The target is AmmeMemoRadiSam system protein B from Chloroflexota, possibly a single domain of it.

Target sequence: MALIDIRPSALAGTWYEANPKTLAAQIDEWLGKAQIPNLNGQVLGVIAPHAGHKYSGFVAAHAFKTLQGLTPDYVAVISPFHNYSPYPILTTSHQAYSTPLGNIEVHHQLLEEIQKKIDTPITKISNDKEHSLEIELPFLQRVIKKDFKLLPFMIRAQEPEISQKLGLALAENSKNKNILFVASTDLSHFYEQKIANKLDKEMLKRFESFNPESIFEAEQTGKGFACGRVAVSTTLWATQKLGADKTQTLYYATSGDVTKDFSSVVGYGAAVIIKTK

Starting minibinder: MRRRRIIRRYSKRFRGRDGDDYDLEAYVDRYDDAPIYLYNRNTGETTEYDDYDPSFMFHILDYYAKR

A model of the two together, with the target as the first chain:
Amino acid sequence: MALIDIRPSALAGTWYEANPKTLAAQIDEWLGKAQIPNLNGQVLGVIAPHAGHKYSGFVAAHAFKTLQGLTPDYVAVISPFHNYSPYPILTTSHQAYSTPLGNIEVHHQLLEEIQKKIDTPITKISNDKEHSLEIELPFLQRVIKKDFKLLPFMIRAQEPEISQKLGLALAENSKNKNILFVASTDLSHFYEQKIANKLDKEMLKRFESFNPESIFEAEQTGKGFACGRVAVSTTLWATQKLGADKTQTLYYATSGDVTKDFSSVVGYGAAVIIKTK
Amino acid sequence: MRRRRIIRRYSKRFRGRDGDDYDLEAYVDRYDDAPIYLYNRNTGETTEYDDYDPSFMFHILDYYAKR
């Protein structure tokens, strides 16, 4: 079917480069410079930050470098929804997302099958301005060289139960499919550098514990923060069901590395989710 | 409706490329919803932004302060 309803890039020219050659070159440079350890296992997903590329793109590149050379049929990108919504889980009504690098088709049939496995509505919206999902897409287009279908989820709900329900529904509809997961989150907001480092290290340890409930406990007790905690927890539930058993932190930095203002920073972490053998 | 509990406040004062003086403020709750306000001290105008992510605040700074 011809694509006639394409979500325009809301972020091109501001949050990331609008010129396709410049955008690709910048991402490729970061991918080339990123240093990641040898991974022992099958990559099922990543955790990546969602600030403008100027601020968190190099951190994000560490996560996406682990996806280079993979050929998934589907990529689920799971992010928070930062604006108010009465709807707990949002997806797009559009046929595709666009970036300067091209269109990424949305697989609506699979979204409808996932909806059948969860009693919480997955509500379609049009013309959303949610940056935290879109910001990840140019990286996917550079590391995955074959066409893939997007499964976009923007989560407004804060309840841990939503992450489990959606994660299990995703896993159930991913059996015997070649699917990768991207969880979009920044970490702590507006603490001075030393405090941010402590909070963000704790949250990254919680991601590595591979226990979704511990992420919410950190938030509730003030030990660590992640704006996409529900998205990360959803991804951990889904990948656990698909056989993943390890989250590994790849890189950490803050906005201070770019702005040189260490009195108030945003934390950025990159991690990979793997199934070891 | 339950009132939002604010846990962090961020304020940055800067000179815009237009020559005006600005206060940029964000009010972060425990769910990382952070309404963002830009106050022009010369005109008295306030702009409220619907995007609650701190990353959007850096975007506002780049637009107004960067040449």

All structures and effects on binding described here are computed, not measured.

If D32E were the only change to the starting binder, would predicted binding stay the same? Yes, roughly. On the binder's third strand, D32 lies against target C227 and forms a salt bridge with R229, but also sits near the like-charged E219. The longer glutamate makes no lasting contact, and binder Y31 leaves target Q158. Losing an attraction and a repulsion together may even out. The starting design remains the template for the next mutant.

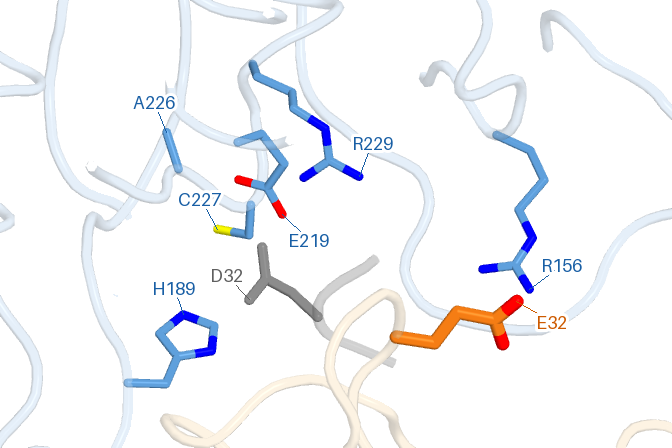
D32E near target R156, E219, C227 and R229, with the old side chain gray, the new one orange and target residues blue. Here and below, any dashes link polar atoms that lie close in one sampled model; the discussion ignores those that don't recur across predictions.

Does D51F/S55V disrupt the modelled association? Yes, association weakens, and the mutant cannot be placed reliably. Binder loop residue D51 only grazes target N83 and H131, while S55, in the binder's helix, rests against target A51 and hydrogen-bonds to D186. Valine has no hydroxyl for that bond, though the bulky phenylalanine could also be responsible. Neither substitution is kept.

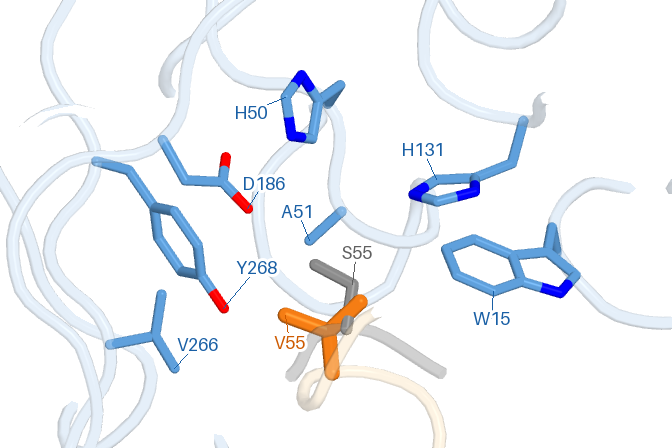
S55V among target A51, H131, D186 and Y268.

Would swapping the template for P54M/F58K improve predicted binding? No, it is a large setback, with no dependable pose. In the binder's helix, P54 sits against target H189 and F190, and F58 nestles among target Y55, S255, T259 and V266. Lysine would bring a charge into that uncharged pocket, and methionine replaces a compact ring with a long, flexible chain. Either could hurt, and the template stands.

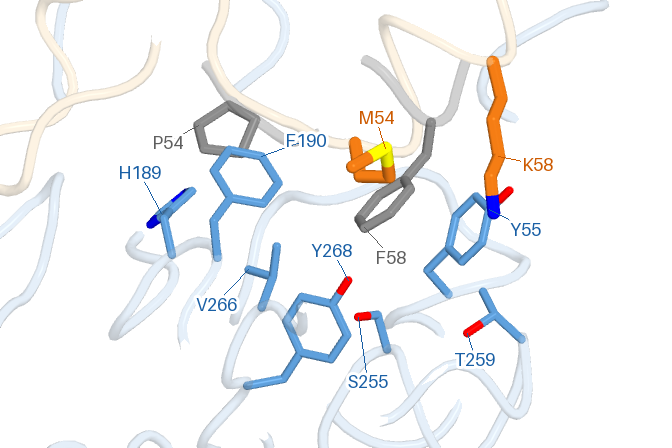
P54M and F58K with target Y55, H189, F190 and V266.

What does P54E/F58I do to predicted binding? It weakens it greatly, leaving the binder's position uncertain. Isoleucine is hydrophobic but may not fill the space of the F58 ring, while glutamate puts a charge where proline met target H189 and F190. Their effects cannot be separated, and both are discarded.

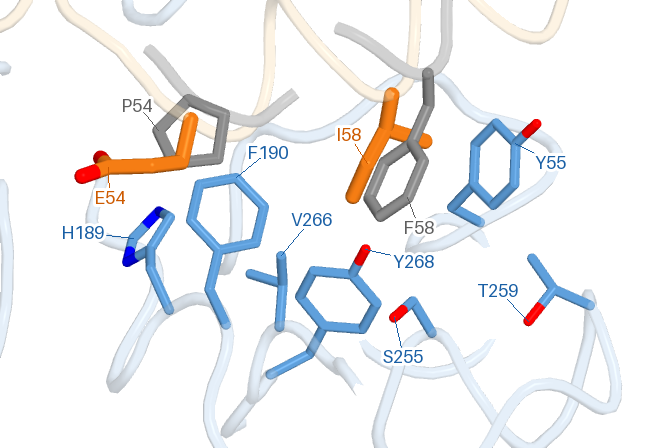
P54E and F58I with target Y55, H189, F190 and V266.

What impact does F58Q/D62Y have on computed binding strength? It falls steeply, and no convincing complex emerges. One helical turn beyond F58, binder D62 forms a salt bridge with target K54 and a hydrogen bond with target Y55. Tyrosine cannot supply that negative charge, and glutamine is a polar stand-in for the F58 ring. The mutant probably gives up two neighbouring holds at once and is set aside.

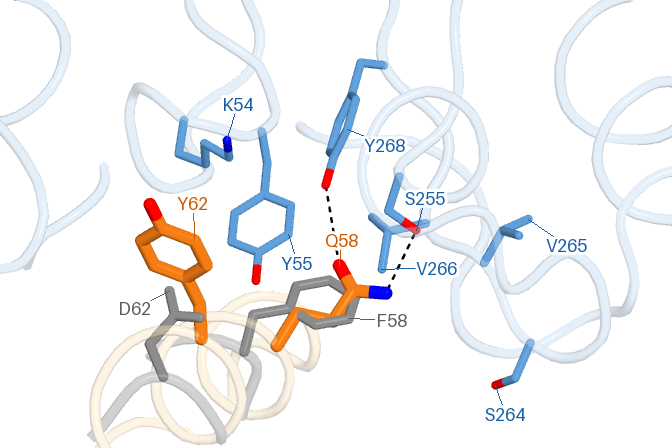
F58Q and D62Y beside target K54, Y55, S255 and V266.

Is predicted binding preserved, improved or reduced after F58K/K66Y? It is sharply reduced, again without a trustworthy pose, so the template is unchanged. K66, near the binder's C-terminus, has no regular contact to lose, which makes F58K the likelier cause. Every mutant lacking F58 has fared very badly, suggesting that the pocket prefers an aromatic ring, although each carries a second substitution.

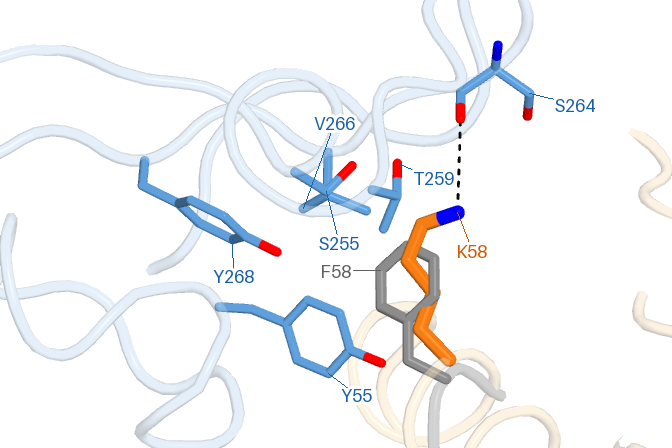
F58K among target Y55, S255, T259 and V266.

If Y52S/Y63E were the only difference from the template, would predicted binding stay the same? No, it would increase. Y52, in the loop before the binder's helix, leans on target H82 and N83, which the smaller serine merely brushes. Helix position 63 makes no persistent contact as either tyrosine or glutamate. The Y52 ring thus seems dispensable, but these contacts do not explain the gain. This mutant becomes the template.

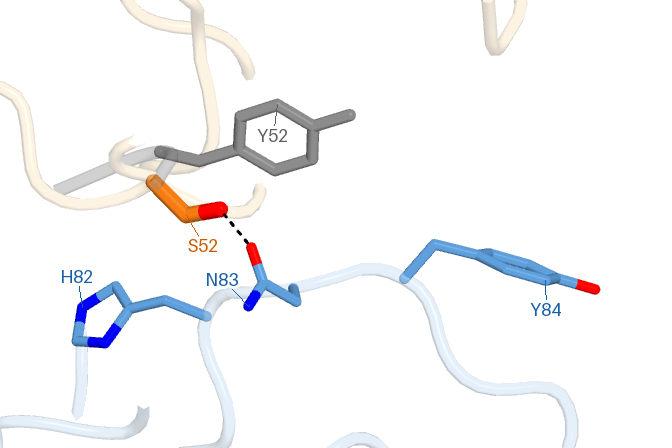
Y52S next to target H82, N83 and Y84.

Does R2V/D62Q disrupt the modelled association? Yes, association weakens. Binder position 2 stays clear of the target with either side chain. Neutral glutamine at 62, however, gives up the salt bridge to target K54 and only skims T14. That lost charge pair is the likeliest explanation, consistent with the earlier mutant containing D62Y. The template keeps both original residues.

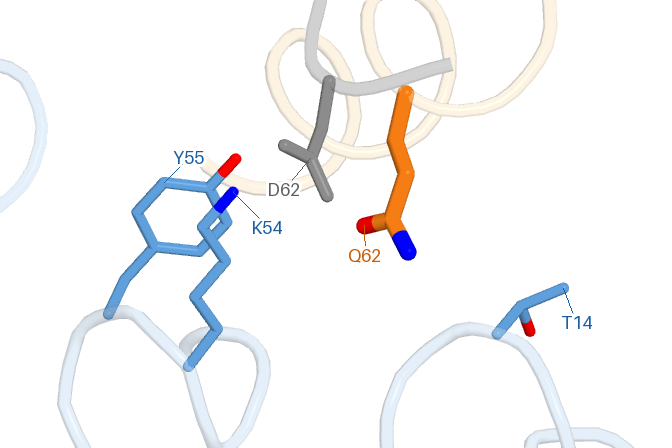
D62Q near target T14, K54 and Y55.

Would replacing the template with its D53Y mutant improve predicted binding? No, it is a major setback, and the binder finds no reliable placement. Just before the helix, binder D53 fits against target W15 and H131 and hydrogen-bonds to H131. Tyrosine would remove a like-charge encounter with target D186, but its ring is probably too large for this spot and may break the hydrogen bond. This single substitution accounts for the whole loss, so D53 stays.

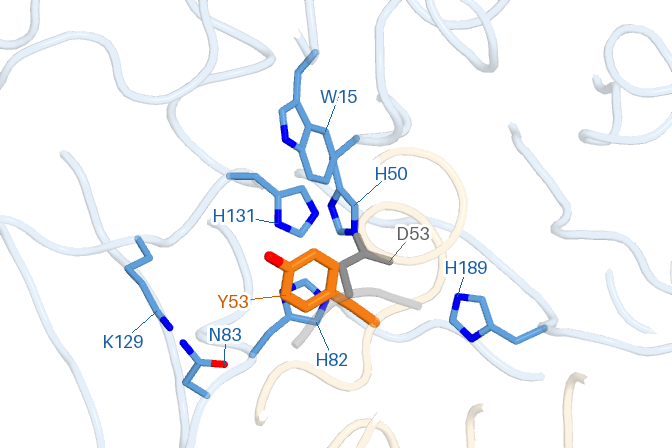
D53Y among target W15, H50, H82 and H131.

What does S55T/F56H do to predicted binding? It weakens it severely, and the pose becomes uncertain. In the binder's helix, S55 abuts target A51 and F56 lies against target W15. Threonine keeps a hydroxyl but, like the valine tried earlier, branches close to the backbone and may crowd the site. Histidine offers the tryptophan a smaller, more polar partner. Either may be the cause, and neither is retained.

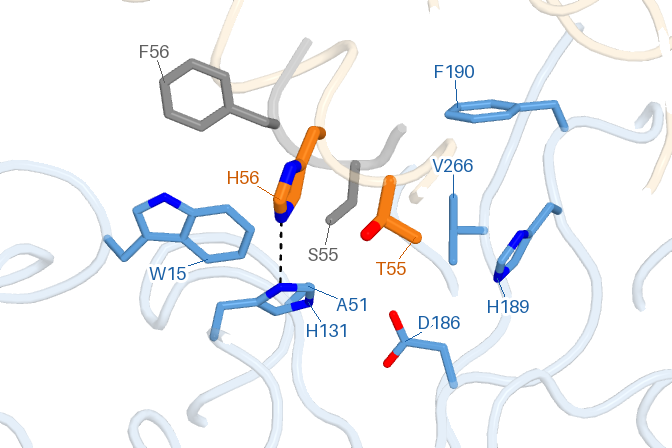
S55T and F56H with target W15, A51, H131 and D186.

How does M57A affect computed binding strength? It increases it. M57, in the binder's helix, rests on target F190. Alanine no longer reaches the target, but binder F58 now meets F190. Trimming the methionine plausibly lets the helix settle closer to that ring. M57A joins Y52S/Y63E in the template.

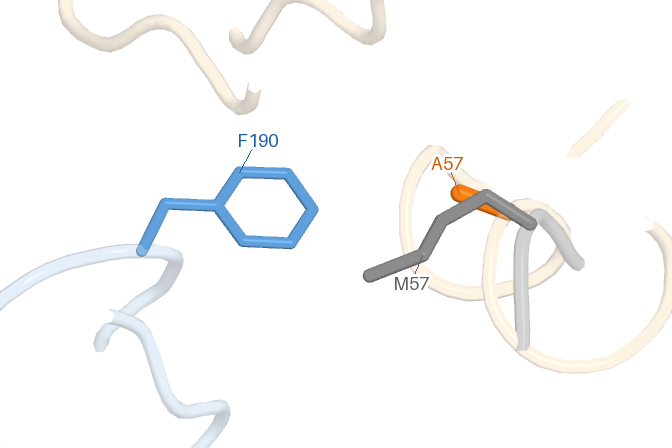
M57A beside target F190.

Is predicted binding preserved, improved or reduced after G16S/D20R? It is reduced. These positions, on the binder's first and second strands, have no stable target contact before or after. Elsewhere, binder S52 gains a hydrogen bond to the backbone of target H82, but binder R8 loses its bond to the F190 backbone, R30 its backbone bond to R229, and Y31 its contact with Q158. The substitutions may shift the binder's sheet indirectly, and they are dropped.

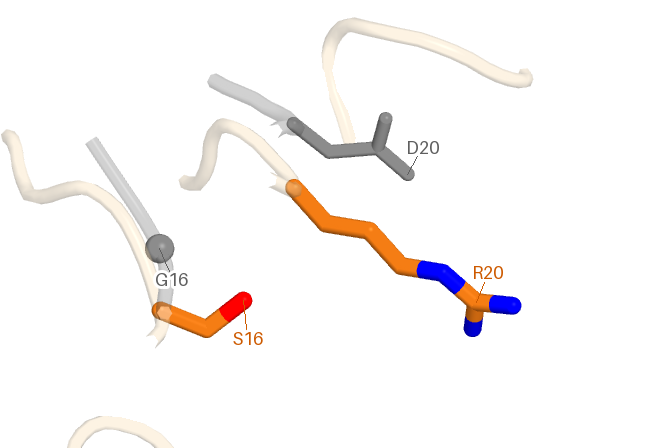
G16S and D20R, with no target residue near enough to draw.

If R30E alone distinguished a mutant from the template, would predicted binding stay the same? No, it would decrease. Binder loop residue R30 forms a salt bridge with target E219 and uses its backbone to hydrogen-bond to R229. Glutamate keeps neither, probably because E219 now repels it. Binder D33 gains contact with target N83 and R156, but binder Y31 leaves Q158 and binder R2 comes near the like-charged R156. R30 is retained.

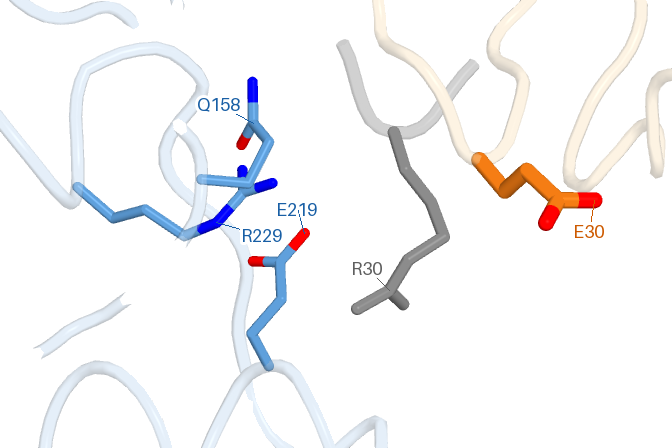
R30E near target Q158, E219 and R229.

Does R2N/P35Y disrupt the modelled association? No, it promotes association. Neither position 2 nor position 35, on the binder's third strand, engages the target in either form. Around the helix, binder D53 gains contact with target W15, S55 hydrogen-bonds to target Y268, and the H59 backbone bonds to target Y55. Meanwhile, binder D53 leaves target H82, H59 leaves W15, and R30 loses its backbone bond to R229. The benefit appears indirect and cannot be assigned to either substitution alone. Both are carried forward.

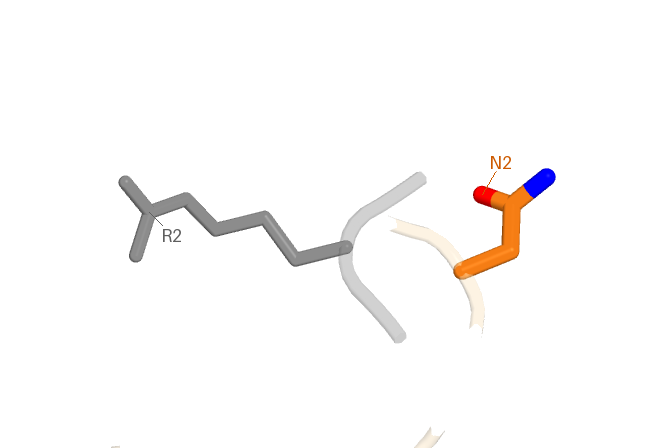
R2N, with the old binder laid onto the new pose and no target residue near enough to draw.

Which design is best overall? It is R2N/P35Y/Y52S/M57A/Y63E, predicted to bind far better than the start, with a confidently modelled interface.

Final sequence: MNRRRIIRRYSKRFRGRDGDDYDLEAYVDRYDDAYIYLYNRNTGETTEYDDSDPSFAFHILDEYAKR

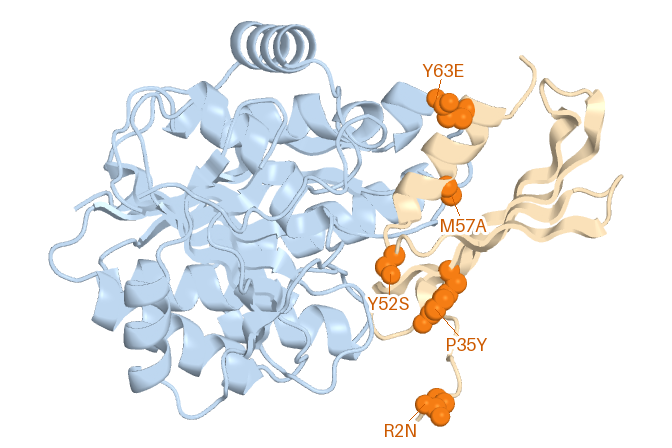
The final complex, with the target pale blue, the binder pale orange and the side chains that differ from the start as orange spheres.

What does this target want from a binder? The predictions favor surrounding target F190, here with binder R8, Y10, A26, V28, P54 and F58, although the first four are never varied. They favor a short aspartate at binder position 53 against target H131, and a small side chain such as alanine at 57. Paired substitutions also suggest keeping proline at 54, an unbranched serine at 55, phenylalanine at 56 against target W15, and especially phenylalanine at 58, in the pocket lined by target Y55, S255, T259 and V266.

Around this core, the models favor an acid at binder position 62 for target K54. Binder K12, D32 and D33 also pair with target D261, R229 and R156, respectively, though the D32 bridge seems expendable. The predictions argue against bulk at 53, a negative charge at 30 and, more tentatively, polar or charged residues at 58. They also caution against treating positions away from the interface as free to change, since substitutions there move predicted binding in both directions.